Designing a minibinder against a bacterial YecR-like lipoprotein

The target was a bacterial YecR-like lipoprotein.

Target sequence: MRKTLLVLLASTLILSGCATKKQLVPTGGSKADGTVRMSYSYGMFEQPVVDPQQGLADAKTRCSAWGYSGAEAFGGSTSVCSQMSSSGCTMTTVTTEYQCTGDLKK

Starting binder sequence: NAFLDIILKVLKTVEENEGESPRKTADKAIHVVLKEMRKLMKEIKSPFERAAALEFAKLVIRGIRIYAAEAENHQ

This is the structural model for those sequences.
């Protein structure tokens, strides 16, 4: 009975131990359209973890610098292979896009 | 189709907000586009289709802002 509980607890610890934190960084956008692109990259043996609030907060800051009121995500993300080997993709870049919202201030 | 549904919801939003300022109406319509895009992006898996949907949404939002700017020029 106690050995079964220990195995279950150990299994949950193993499942949580491989995450790699990634920071979303600005990689593009348009002041005229009010769009911001935020990206991160990870290797083939990484399990990336990002904070969506970090990406949104940075997008809001960039939109505010242009005179917009805020930002919202378009939803989802796009992934591309940024480094290829003979065995397949070795680096993936993931991009999230945000729309600046509100009116430009007079 | 999903693109047509987004356009119809934008038009309904503009209709329902007659009497509001063009800026407030545009803000509500842009939020509608973004809300519907978040739903659509959960379902689309093809990178090509996701990019096309994103560019479509950007064009709709640009049009909403042009409409609002023209409406303000008549005041």
């Amino acid at each position: 009975m106690r050995k079964t509980l220990l195995v279950l607890l150990a299994s949950t610890l193993i499942l949580s131990g491989c995450a790699t934190k990634k920071q979303l960084v600005p990689t593009g956008g348009s002041k005229a359209d009010g769009t911001v692109r935020m990206s991160y990259s990870y290797g083939m043996f990484e399990q990336p973890v990002v904070d969506p609030q970090q990406g949104l907060a940075d997008a809001k800051t960039r939109c505010s610098a242009w005179g917009y009121s805020g930002a919202e995500a378009f939803g989802g993300s796009t992934s591309v292979c940024s480094q290829m080997s003979s065995s397949g993709c070795t680096m993936t870049t993931v991009t999230t896009e945000y729309q600046c919202t509100g009116d430009l201030k007079k | 189709n999903a693109f047509l549904d987004i356009i119809l919801k934008v038009l309904k939003t503009v209709e329902e907000n007659e009497g509001e300022s063009p800026r407030k109406t545009a803000d509500k319509a842009i939020h509608v586009v973004l809300k519907e895009m978040r739903k659509l992006m959960k379902e689309i898996k093809s990178p090509f289709e996701r990019a096309a949907a994103l560019e479509f949404a950007k064009l709709v939002i640009r049009g909403i802002r042009i409409y609002a700017a023209e409406a303000e020029n008549h005041q």

All structures and binding outcomes here are computed predictions, with no laboratory measurements behind them.

The first mutant changed the binder from D to N at position 27 and from R to L at position 65. Judged against the starting design, our initial reference, it had greatly diminished predicted binding. D27, on helix 2, had sat near the like-charged target D103, while R65, on helix 3, had hydrogen bonded to the backbone of target D33 and C100. The mutant could not be placed reliably on the target. Leucine's side chain cannot make those bonds, which may have outweighed any relief from charge repulsion.

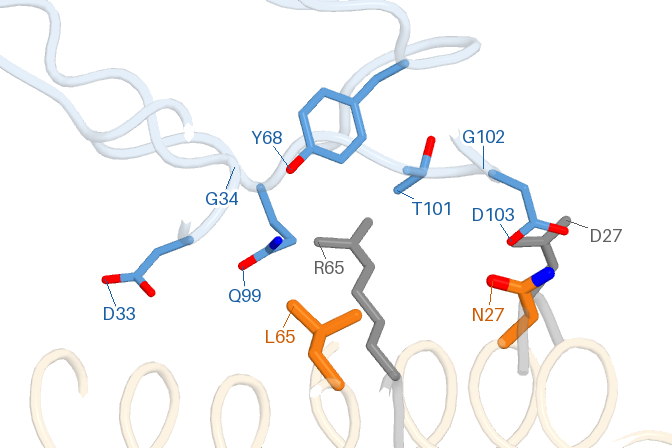
R65L and D27N near target D33, Q99 and D103, with old side chains in gray, new ones in orange and target residues in blue. Only one of the repeated predictions is pictured each time, with dashes for its possible hydrogen bonds; the text counts only contacts that most of the models share.

For the mutant with R to Y at position 23 and R to H at position 50, predicted binding grew stronger. Y23, on helix 2, still lay against target D103 but gave up arginine's salt bridge. On helix 3, H50 rested on target G76 and S77, where arginine had made a backbone hydrogen bond to S77. A compact ring may suit that glycine-rich loop, though either mutation could have supplied the gain. This pair became the reference.

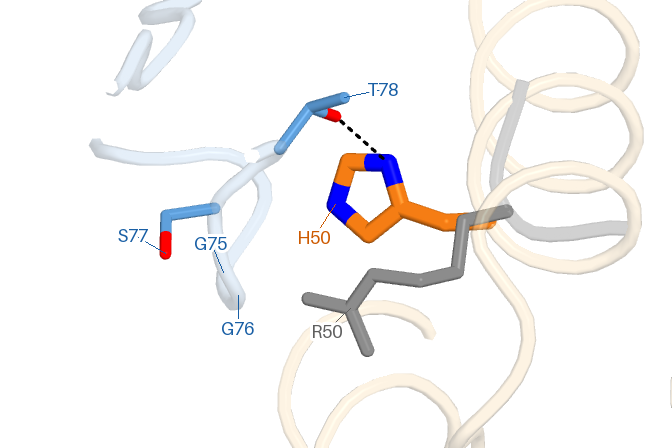
R50H beside target G75, G76, S77 and T78.

With L to F at position 34 and A to F at position 57, the binder was predicted to perform far worse than the reference. L34 had nestled against target E72, F74 and Q99, and A57 had also touched F74. No dependable binding pose emerged, perhaps because the space around target F74 could not take two more rings.

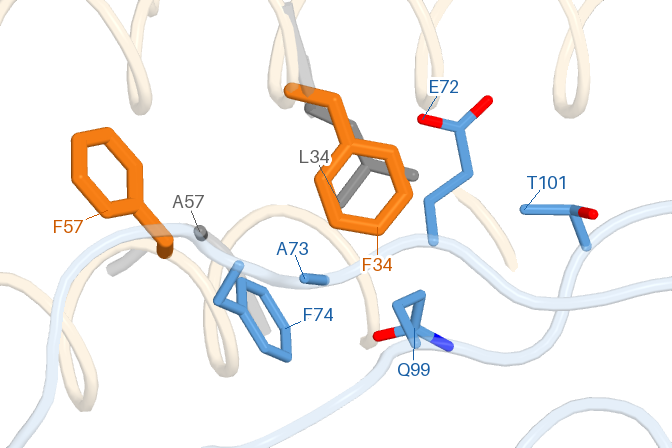
L34F and A57F around target E72, F74 and Q99.

After Y to N at position 23 and H to K at position 31, the modelled interaction was essentially undisturbed. N23 lay against target D103 as tyrosine had. K31 kept histidine's contact with target T101 but lost its packing and hydrogen bond with E72. Elsewhere, binder H50 gained a hydrogen bond to the backbone of target S77 and binder K58 met target F74, possibly compensating. The reference stayed as it was.

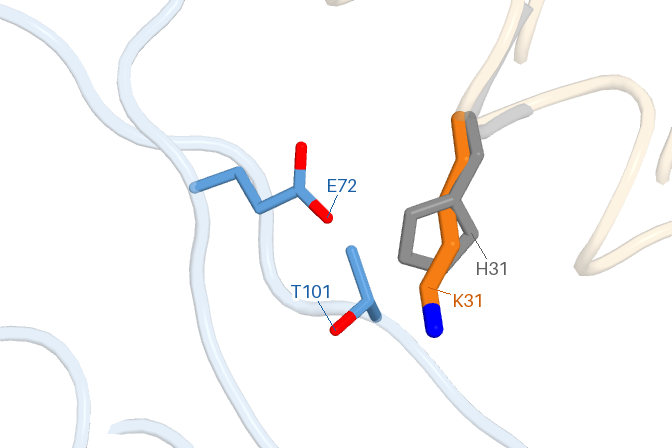
H31K near target E72 and T101.

Relative to the reference, R to Y at position 38 with A to P at position 57 sharply diminished predicted binding and left the pose uncertain. R38, on helix 2, had formed a salt bridge with target E72 and a hydrogen bond to the backbone of A73. Tyrosine lacks the charge for that bridge, and proline could distort helix 3 where it meets target F74. Either might explain the loss.

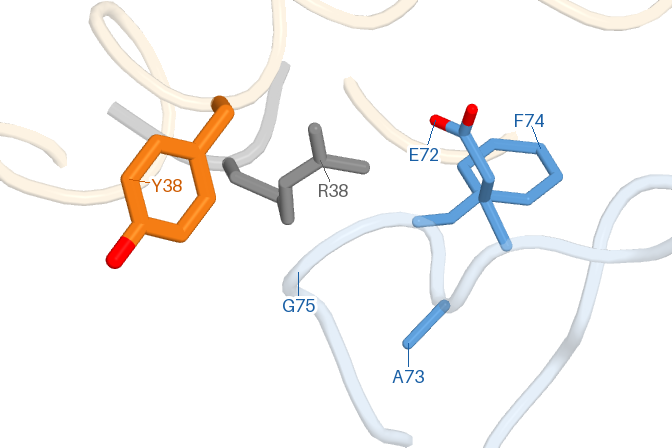
R38Y beside target E72, A73, F74 and G75.

For D to E at position 27, the computed strength of binding rose. Both residues hydrogen bonded to the backbone of target G102, but glutamate also packed against it. Its extra methylene probably allowed a closer fit while preserving the bond. Binder R38 and M41 picked up contacts with target A73 and G76, respectively, and H50 bonded to the S77 backbone, although binder H31 lost touch with target T101. E27 joined the reference.

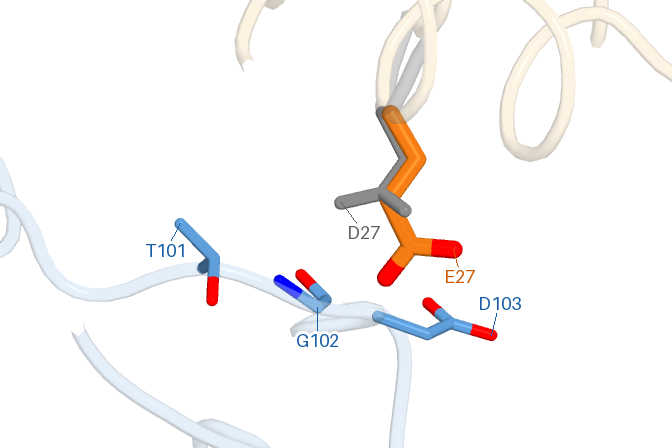
D27E next to target T101, G102 and D103.

The form with R to F at position 38 performed far worse than the reference in the prediction. Phenylalanine could supply neither the salt bridge to target E72 nor a side-chain hydrogen bond to A73, and no convincing complex was found. With only this position changed, the result was direct evidence that R38 mattered, probably for its charge and reach.

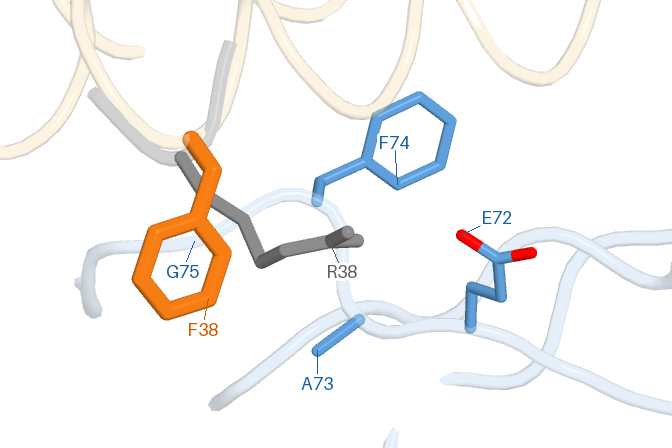
R38F beside target E72, A73, F74 and G75.

With L to R at position 11 and F to L at position 48, the predicted interaction was reinforced. Neither position, on helices 1 and 3 respectively, made a persistent contact with the target before or after, so the contacts do not explain the gain. An effect on the binder's own fold is possible. Both mutations were carried into the reference.

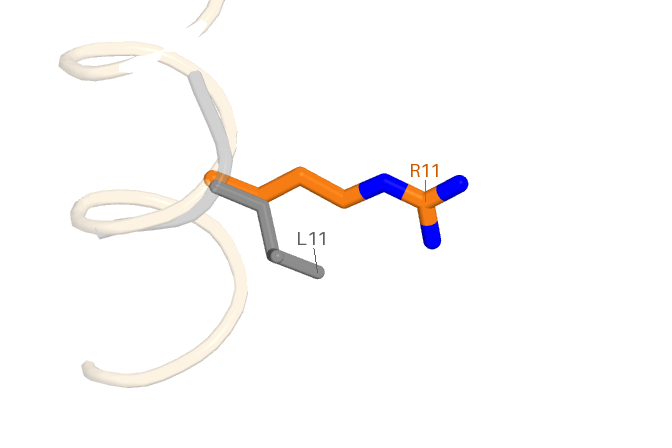
L11R, with no target residue near enough to be drawn.

Compared with this reference, M to P at position 41 plus A to R at position 57 conferred much weaker predicted binding, without a well-defined pose. M41 had lain over target G75 and G76, and A57 against F74. Proline may have disrupted helix 2, while arginine would have put a long, charged chain where a methyl group had fitted.

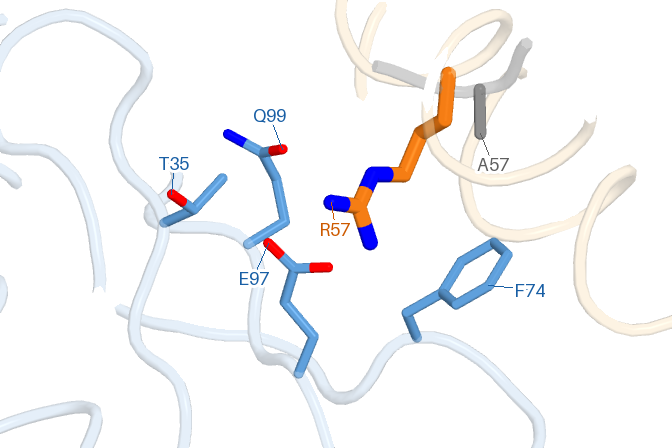
A57R among target T35, F74, E97 and Q99.

For I in place of L at position 54, predicted binding weakened. Isoleucine still touched target F74, but binder H50, one helical turn away, lost its packing on target S77 and T78. The two side chains are the same size, so branching closer to the backbone may have shifted how helix 3 sat. Leucine was retained.

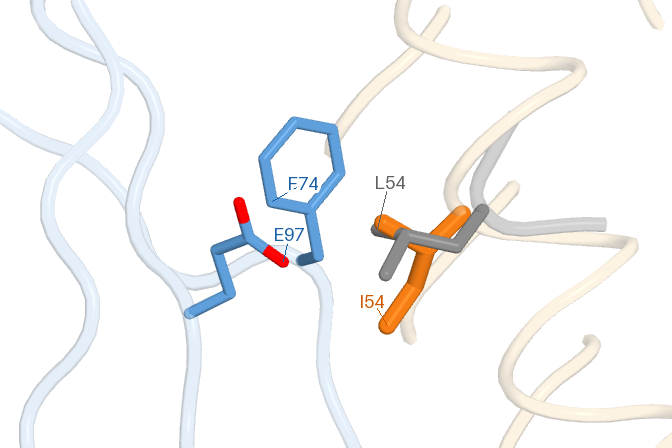
L54I near target F74 and E97.

The mutant with L to Y at position 54 was expected to perform far worse than the reference. Tyrosine kept the contact with target F74, reached T78 and E97, and hydrogen bonded to the backbone of G75 and G76. However, binder R38 lost its packing on target A73 and G75, and H50 its packing on S77. The larger ring seems to have made its new contacts at its neighbors' expense.

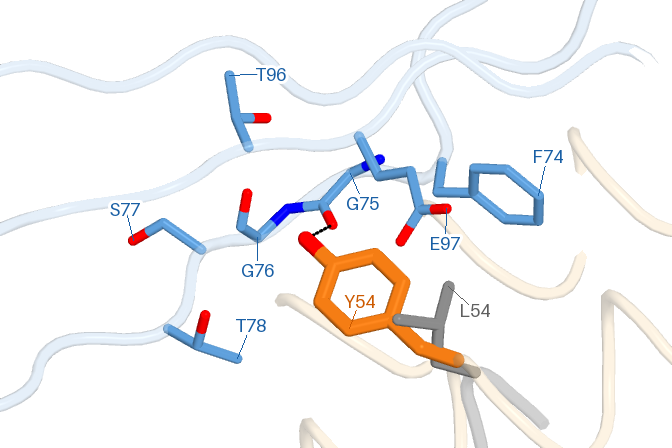
L54Y amid target F74, G75, G76, T78 and E97.

Changing R to Q at position 62 left the computed interaction about the same. Arginine, on helix 3, had formed a salt bridge with target D33, which glutamine only grazed. That bridge apparently contributed little, as is common for charge pairs exposed to water. The reference kept R62.

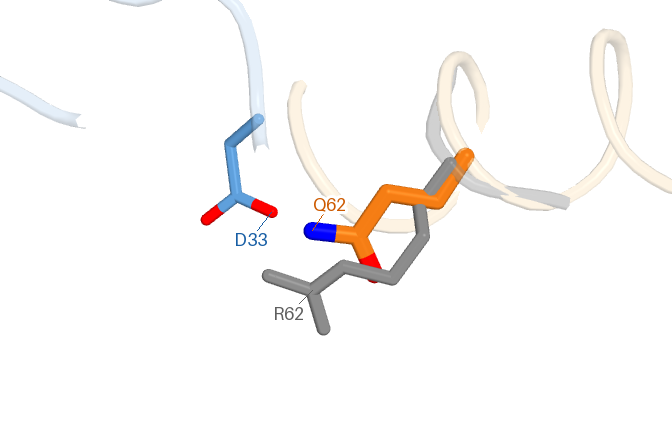
R62Q near target D33.

Judged against the reference, A to L at position 26 with H to Q at position 50 greatly diminished predicted binding. L26 reached target D103, where alanine had made no lasting contact. Q50 hardly met target S77, giving up histidine's backbone hydrogen bond there and its packing on S77 and T78. Binder E27 and R38 also lost packing on target G102 and A73, respectively. A looser hold on the loop, added bulk at position 26, or both could have been responsible.

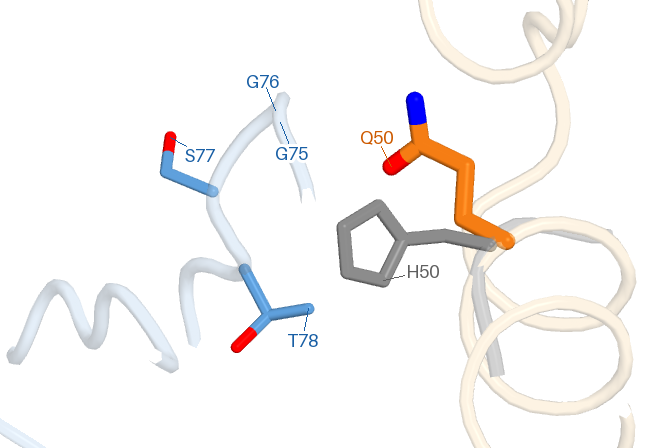
H50Q beside target G75, G76, S77 and T78.

For A to V at position 57 together with R to L at position 65, the predicted strength of binding shrank drastically, and the binder's placement became unreliable. Valine added bulk where alanine had met target F74. Leucine removed the side chain that had bonded to the backbone of target D33 and C100 and rested on L104. Both positions had featured in earlier losses, but never alone, so the blame could not be divided.

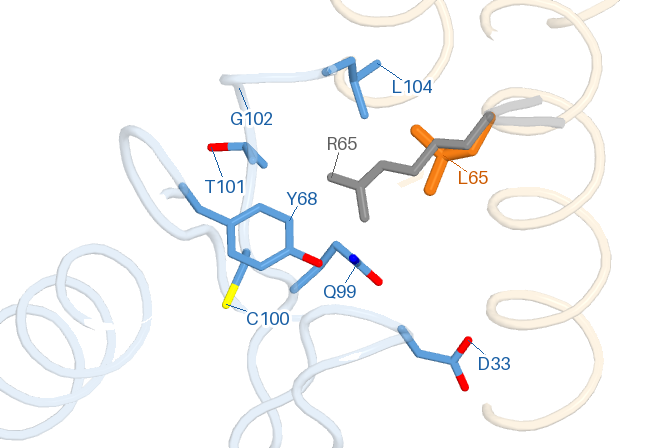
R65L, laid onto the earlier design's pose, near target D33, C100 and L104.

The form carrying A to V at position 26 and L to H at position 34 fared far worse than the reference in the model, with no trustworthy pose. A26 had made no regular contact with the target, whereas L34 had fitted against E72, F74 and Q99. As with phenylalanine earlier, a flat ring may have been a poor substitute for leucine, though valine could also have contributed.

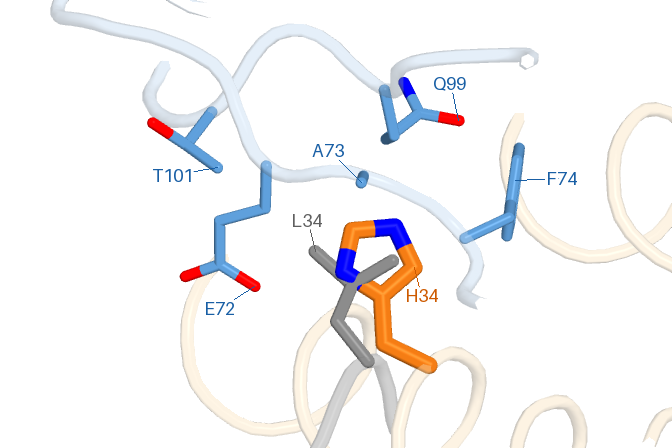
L34H among target E72, F74 and Q99.

Due to E to S at position 27 and K to N at position 58, the predicted interaction was severely undermined. E27 had bonded to and packed against target G102. K58, despite sitting near the like-charged target R37, had lain along F74 and formed a salt bridge with E97. The mutant had no clear binding pose, plausibly because both replacements were shorter and uncharged.

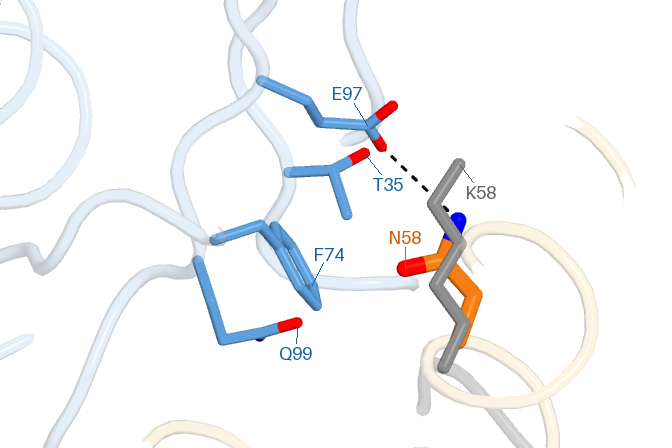
K58N near target T35, F74, E97 and Q99.

Against the reference, E to M at position 27 with M to R at position 41 conferred far weaker predicted binding. M27 still touched target G102 but lost the hydrogen bond. R41 stayed on target G76 and traded packing on G75 for a bond to its backbone. Binder K58 gained packing on target E97, while R38 lost it on A73 and G75. A second arginine so near R38 may have unsettled it, adding to any cost at position 27.

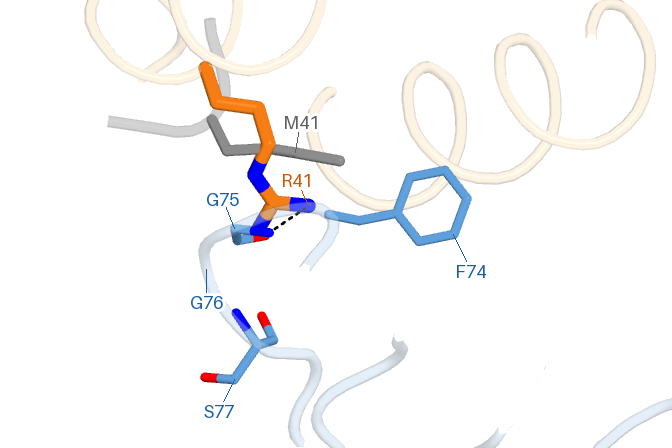
M41R beside target F74, G75, G76 and S77.

For E to Q at position 27 and R to A at position 38, computed binding fell steeply. Q27 remained against target G102 without the hydrogen bond. A38 only brushed target F74, and the salt bridge to E72, the hydrogen bonds with A73 and F74 and the packing on A73 and G75 were gone. Binder M41 also slipped off target G76. Losing R38 was a likely cause, given the phenylalanine result, though Q27 may have shared in it.

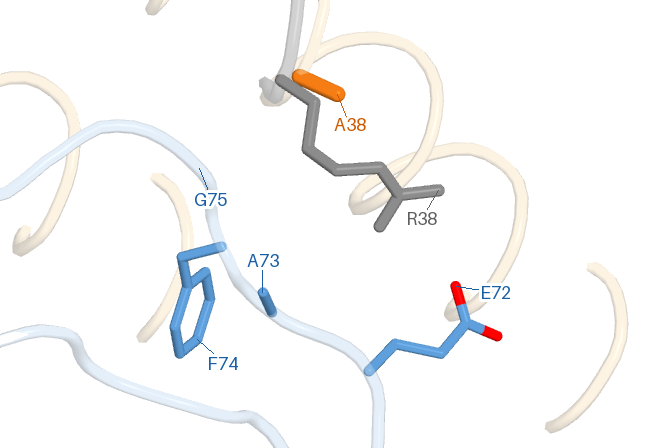
R38A beside target E72, A73, F74 and G75.

The best design overall combined L to R at position 11, R to Y at 23, D to E at 27, F to L at 48 and R to H at 50. It was predicted to bind far better than the starting design, with a confidently modelled interface.

Final binder sequence: NAFLDIILKVRKTVEENEGESPYKTAEKAIHVVLKEMRKLMKEIKSPLEHAAALEFAKLVIRGIRIYAAEAENHQ

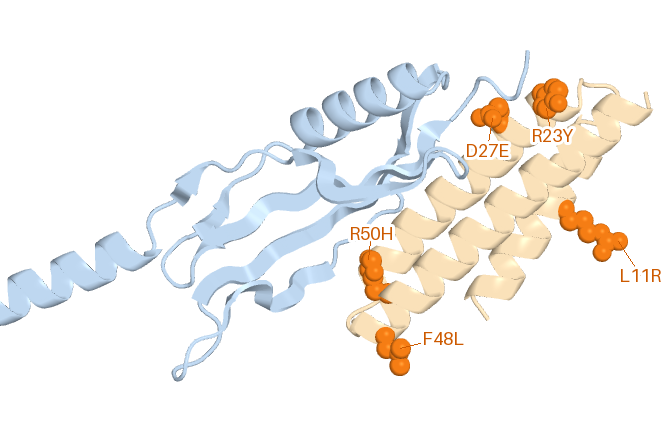
The final complex, with the target in pale blue, the binder in pale orange and side chains that differ from the start as orange spheres.

For this target, the predictions favor a snug hydrophobic patch around its loop residue F74, made of binder L34, L54, A57 and I61, with M41 covering the adjacent glycines. Leucine suited position 54 better than isoleucine or tyrosine. Every mutant altering L34, M41 or A57 lost predicted binding, although each carried a second mutation, and I61 was never varied.

Around that patch, the predictions favor polar side chains with enough reach. The clearest cases were arginine at binder position 38, for target E72 and the A73 backbone, and glutamate at 27, for the G102 backbone. Paired mutations gave more tentative support to histidine at 50 against target S77 and T78, lysine at 58 for E97, and arginine at 65 for the D33 and C100 backbone. Binder positions 23, 31 and 62 appeared more forgiving. The models argue against adding bulk around target F74, putting proline in the contacting helices, and gaining new contacts by displacing those already in place.